A tryptophan, set in a loop just beyond a largely hydrophobic strand, marked the site on the target, an F-box associated domain-containing protein from Caenorhabditis remanei.

Target sequence: MGNSRQTTPLKKVVYMAAAWSPCSSEDEMNYILRGCRCSSEIHIHSKAPPNFRFSGNFRQIDCLDIWYGSWVTIENLLTMDGIDIHLDNASLSNSDLNVFVRHWLSGGCSRLKLFCANTGSVDILQVLAGLRQNAVFVENRRDYTSTFGHQWTFWDGYDIKRSDGVTATVHYEPLGALVIAVWPETTYNYN

Starting minibinder, 86 residues: DRDYLNNLSPDDIDFDEDDDDDDYYAIDLDDDDVDDAIDEVLDFIDENLDGDDEEYVIMEVFHDGKIYFIVQPEGSDEPPYVFSPN

Modelled complex:
Amino acid sequence: MGNSRQTTPLKKVVYMAAAWSPCSSEDEMNYILRGCRCSSEIHIHSKAPPNFRFSGNFRQIDCLDIWYGSWVTIENLLTMDGIDIHLDNASLSNSDLNVFVRHWLSGGCSRLKLFCANTGSVDILQVLAGLRQNAVFVENRRDYTSTFGHQWTFWDGYDIKRSDGVTATVHYEPLGALVIAVWPETTYNYN
Amino acid sequence: DRDYLNNLSPDDIDFDEDDDDDDYYAIDLDDDDVDDAIDEVLDFIDENLDGDDEEYVIMEVFHDGKIYFIVQPEGSDEPPYVFSPN
């Protein structure tokens, strides 16, 4: 556990930030993404303004939840160093998602436990293009609970293994979401 | 309790109300500056909320051009505290 205490010596405090307006201005988006002091959970439920783009690196946010994620680029995603990342209404292509999977396999986004991107048009074979010889299809029920309490049941998926031995399951949800769940490393797991 | 993010919406809270409500306790912030407002909220928790072992959730909410703070003990059934800007 790499968490550090900051401002609450007598009580535990979880600090979260949310954008709850139906729409956010460019200034509001930049405030919540860059300027606010929250580094644990950011929940953006608002639509960004037309043509909004985020440039530069994301700061370190543990859980980033974006309901209207069409503005999120692969360049943005490659700078997110999150534990849980949820993007709804995303416009990432299957090729973009392949780049992200390769990024994780190479040691990027090293804190990642759960990634979910709903693009509405996921093709898992394209997401795993060039990776299928290292992916093992598993057709068993497996239950997953994320760091922030989200629960998933996987009836199938493709297991991929990073060079350090960490395994993730890449799964397609029927409504067009790609899910990547990173399993806890265990020194006692044989097979 | 993080479930309150999914169960609350801006329509469930009247951010313009100064009076307490059955749905939340209303508190006016004295400070205009966000950093000072956060300190005010933390002081309120230290001074007024029991349960040293309890985990408190502070949610900074950007709504209608203003910044509010919603405070609740995690897993609590009690109404949250809503801190409204000056």

All structures and outcomes were computed predictions, and nothing was measured in a laboratory. Binder residues 56 to 62 paired with the target backbone from K12 to that tryptophan, W20, while a binder helix reached target K11, Y15 and R37. Each mutant was made from the best design so far, called the baseline, and compared with it.

The first mutant combined P to N at position 10, I to Q at 58 and H to N at 63. Binder P10 had rested on target W20, I58 on V13 and Y15, and H63 had grazed W20 and S21. It was predicted to perform far worse than the baseline. No reliable complex emerged, so contacts could not explain the loss.

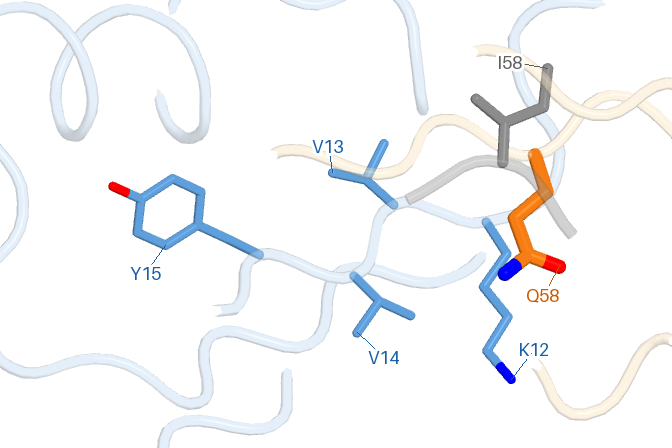
I to Q at position 58 near target V13 and Y15, with the old side chain gray, the new one orange and target residues blue. Only one of the repeated predictions is pictured each time, with dashes for its possible hydrogen bonds; the description keeps to bonds found in a majority of the models.

D to T at position 50 altered a loop residue with no steady target contact. When modeled, the complex was essentially unaffected. The threonine only brushed target K11, probably too lightly to matter.

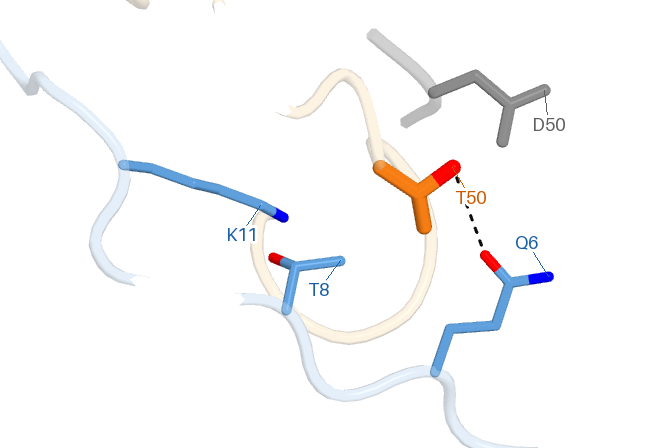
D to T at position 50, with target Q6, T8 and K11.

E to A at position 54 and V to A at 61 shortened residues that had grazed target K12 and leaned on W20, respectively. Predicted binding remained comparable. The alanines kept both contacts, suggesting that neither larger side chain was needed.

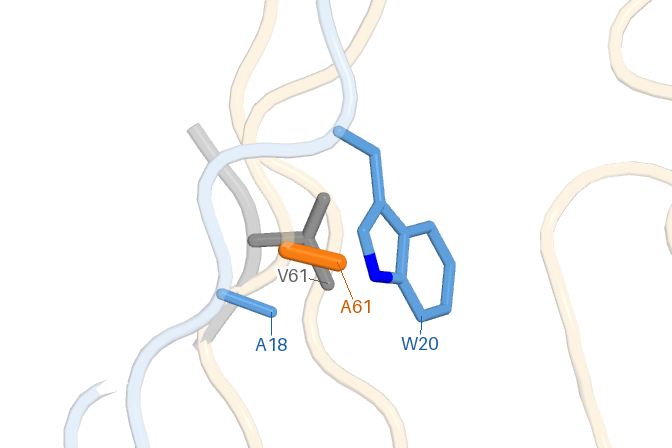
V to A at position 61, with target A18 and W20.

Next came E to V at position 55, I to G at 58 and E to M at 60. Binder E55 had lain against target K12 and V14, and I58 against V13 and Y15, while E60 had hydrogen-bonded to Y15 and Y31. The computed verdict was neutral. Backbone pairing survived, M60 met target Y15, A17 and C36, and the binder helix gained contacts with target Y31, perhaps offsetting the lost isoleucine packing.

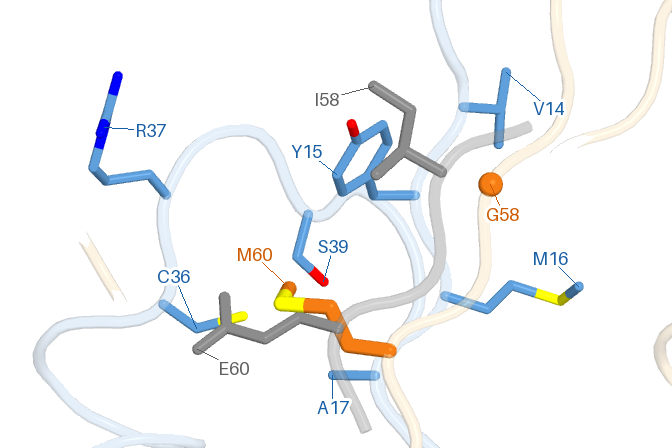
E to M at position 60 and I to G at 58, with target Y15, A17 and C36.

P to W at position 10 and I to E at 38 replaced residues touching target W20 and Y15, respectively. Judged against the baseline, they conferred no clear change in predicted binding. Binder W10 still met the target tryptophan, and E38 gained a hydrogen bond to target Y15 as E60 lost its own, possibly an even trade.

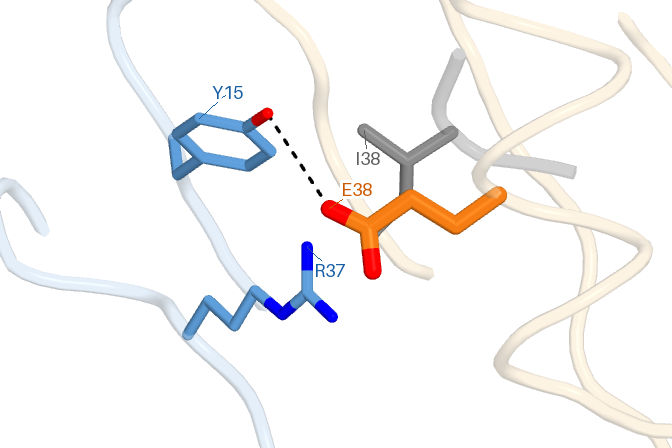
I to E at position 38, with target Y15 and R37.

Another mutant carried R to N at position 2, Y to R at 56 and E to D at 60. Binder R2 had grazed target M16, Y56 had lain along K11, and E60 had reached Y15, A17 and Y31. Its predicted performance fell below the baseline. R56 put positive charge beside target K11, and the shorter D60 lost target Y15. Either may have outweighed new contacts, including binder N2 on target F148.

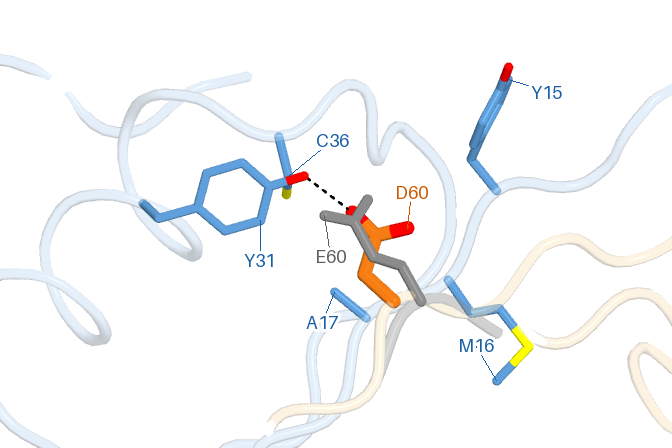
E to D at position 60, with target Y15, A17 and Y31.

A lone edit, H to Y at position 63, replaced a strand residue that had skimmed target W20 and S21. The modeled complex was stabilized, and this mutant became the baseline. The tyrosine settled against W20, and its larger aromatic face plausibly accounted for the gain, although binder E60 lost target Y15 and I45 lost a hydrogen bond to target K11.

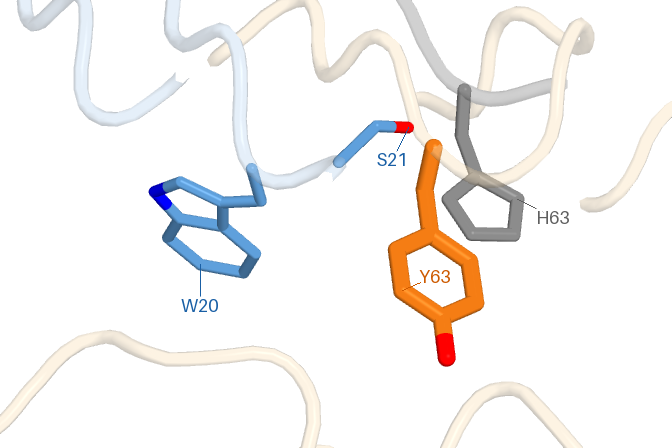
H to Y at position 63, with target W20 and S21.

L to I at position 5 reshaped a loop residue resting on target H43. Expected binding stayed comparable. The isoleucine found no lasting partner, suggesting that the old contact had contributed little.

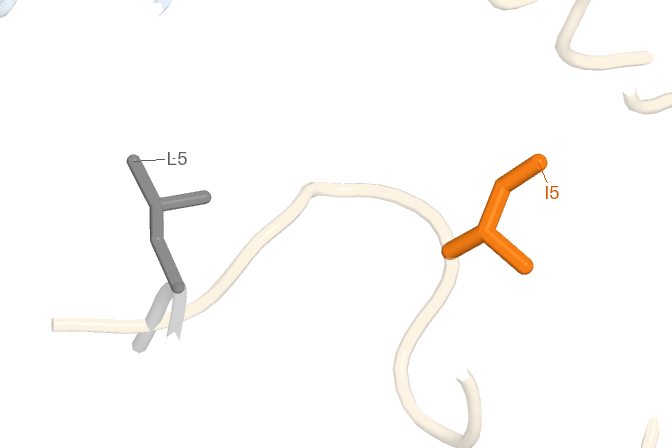
L to I at position 5, with the old binder laid onto the new pose and no target residue close enough to draw.

D to Y at position 43 accompanied D to S at 64. Binder D43 had brushed target R5, and D64 had made a backbone hydrogen bond with S21. The predicted verdict was unfavorable. S64 kept that bond, Y43 had no steady contact, and binder I70 left target W20. That loss may have mattered, but the cause remained unclear.

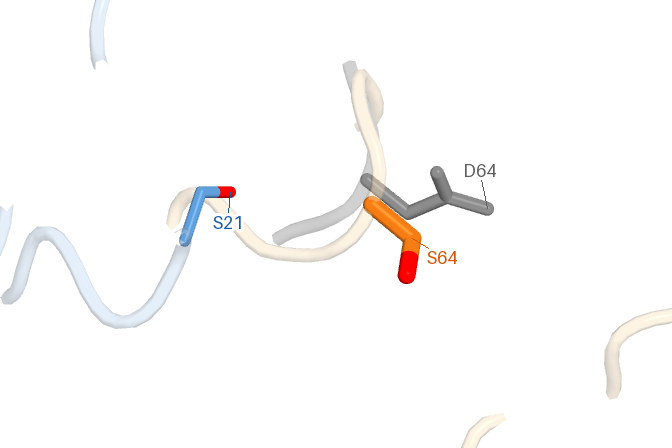
D to S at position 64, with target S21.

D to N at position 46 and E to V at 55 removed two acids, one barely reaching target K11, the other lying on K12 and V14. Relative to the baseline, the pair conferred improved predicted binding and was carried forward. N46 hydrogen-bonded to the K11 backbone, V55 kept the packing, and binder D52 formed a salt bridge with K11. Unlike aspartate, asparagine has a side chain that donates hydrogen bonds, which may have helped, though neither edit was tested alone.

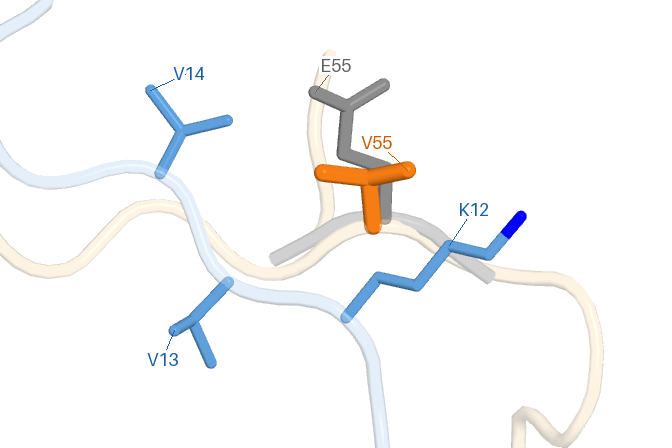
E to V at position 55, with target K12, V13 and V14.

F to Y at position 15, M to I at 59 and F to R at 62 followed. Binder F15 had touched target W20, M59 had spanned M16, A18 and W20, and F62 had nestled among A19, E28, Y31 and I32. This mutant was predicted to fare far worse than the baseline. Binder Y15 disengaged, while I59 retained packing only with target M16, and R62 only with Y31. Backbone pairing persisted, so lost hydrophobic contact was the likely cause.

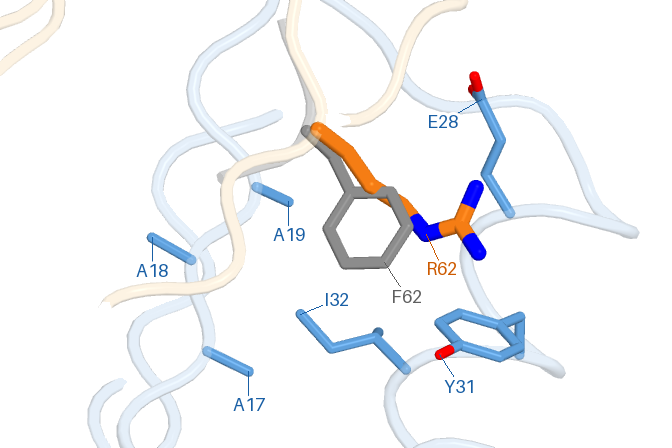
F to R at position 62, with target A19, E28, Y31 and I32.

N to D at position 6 was paired with I to L at 58. Binder N6 had lacked a steady partner, whereas I58 had sat against target V13 and Y15. In the model, the complex was greatly destabilized. No dependable binding mode remained to explain why, though the location of position 58 made it the likelier source.

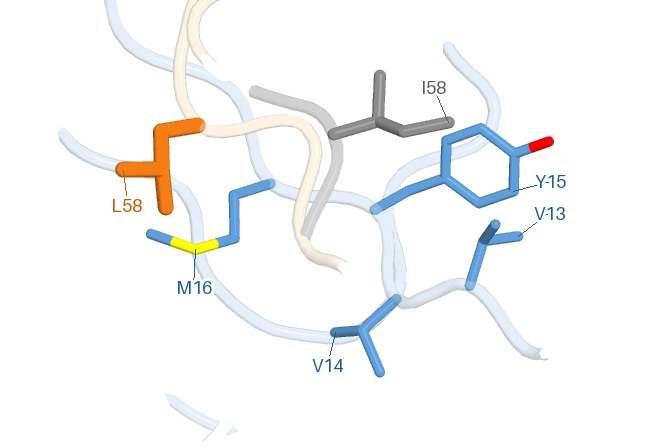
I to L at position 58, with the mutant laid onto the earlier design's pose beside target V13 and Y15.

A further mutant joined S to G at position 9, A to V at 26 and I to G at 38. Binder S9 had grazed target W20, A26 had made no steady contact, and I38 had pressed on target R37. Predicted binding improved, and all three edits entered the baseline. G9 still grazed W20, V26 stayed off the target, and G38 barely reached R37, which gained a backbone hydrogen bond with binder D35. Removing bulk may have let the arginine settle, but no edit could be credited separately.

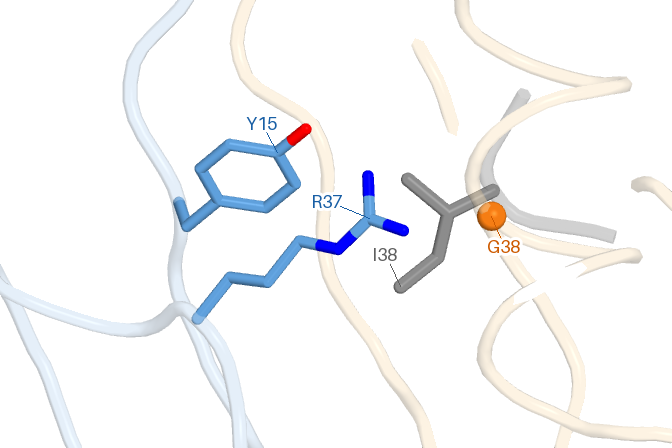
I to G at position 38, with target Y15 and R37.

V to I at position 57 and E to I at 60 altered the pairing strand, where V57 had touched target V14 and M16, and E60 had hydrogen-bonded to Y31. The computed verdict on binding was unfavorable. I57 kept only M16, binder V55 also left V14, and I60 could not bond to Y31. Either the thinner packing or the missing polar contact could have been responsible.

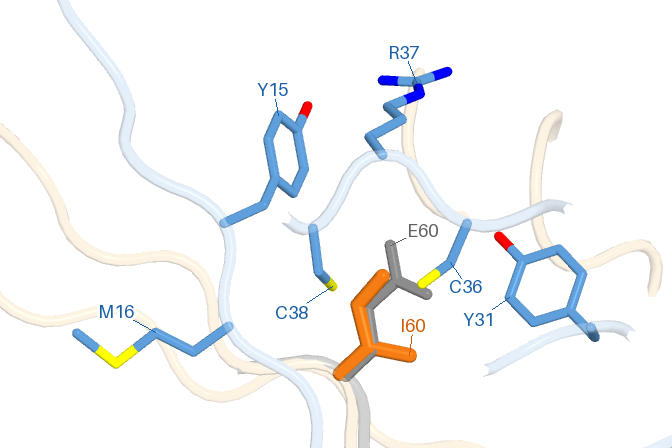
E to I at position 60, with target Y15, M16 and Y31.

D to S at position 1 came with I to L at 58 and D to N at 64. Binder D1 had skimmed target T147, I58 had contacted V13 and Y15, and D64 had bonded to S21. Against the baseline, the edits conferred greatly diminished predicted binding. N64 kept its bond, but S1 had no steady partner and the binder shifted, with L58 and L42 losing target V13, and I45 and N46 losing contacts with target K11. Leucine's different branching may have fitted poorly, a problem that glycine would not have posed.

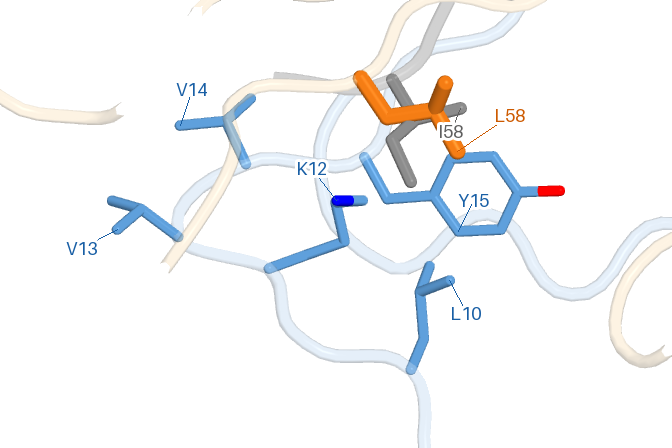
I to L at position 58, with target V13, V14 and Y15.

The best design, predicted to be far better than the start, carried S to G at position 9, A to V at 26, I to G at 38, D to N at 46, E to V at 55 and H to Y at 63.

Final sequence: DRDYLNNLGPDDIDFDEDDDDDDYYVIDLDDDDVDDAGDEVLDFINENLDGDDEVYVIMEVFYDGKIYFIVQPEGSDEPPYVFSPN

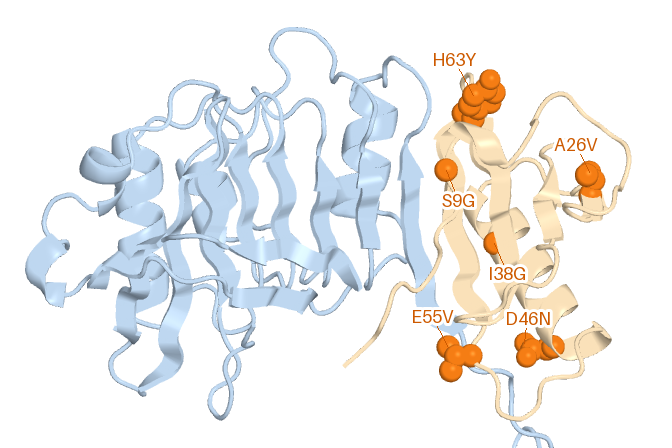
The whole final complex, with the target pale blue, the binder pale orange and side chains that differ from the start as orange spheres.

Overall, the predictions favored a binder strand, residues 56 to 62, paired with the target backbone and backed by hydrophobic side chains: I58 on target V13 and Y15, M59 on M16 and W20, and F62 among A19, E28, Y31 and I32. They also favored surrounding target W20 with binder P10, F15 and I70. Tyrosine was preferred to histidine at 63, although its packing was not among the final design's steady contacts. Near target K11 and K12, neutral N46 and V55 were favored together, while in the helix a small residue at 38 accompanied acids that engaged target R37.

The substitutions to avoid, all inferred from combined edits, were leucine or glutamine at 58, arginine at 56 or 62, aspartate or isoleucine at 60, and those that drew binder residues 15 and 59 away from the target's tryptophan.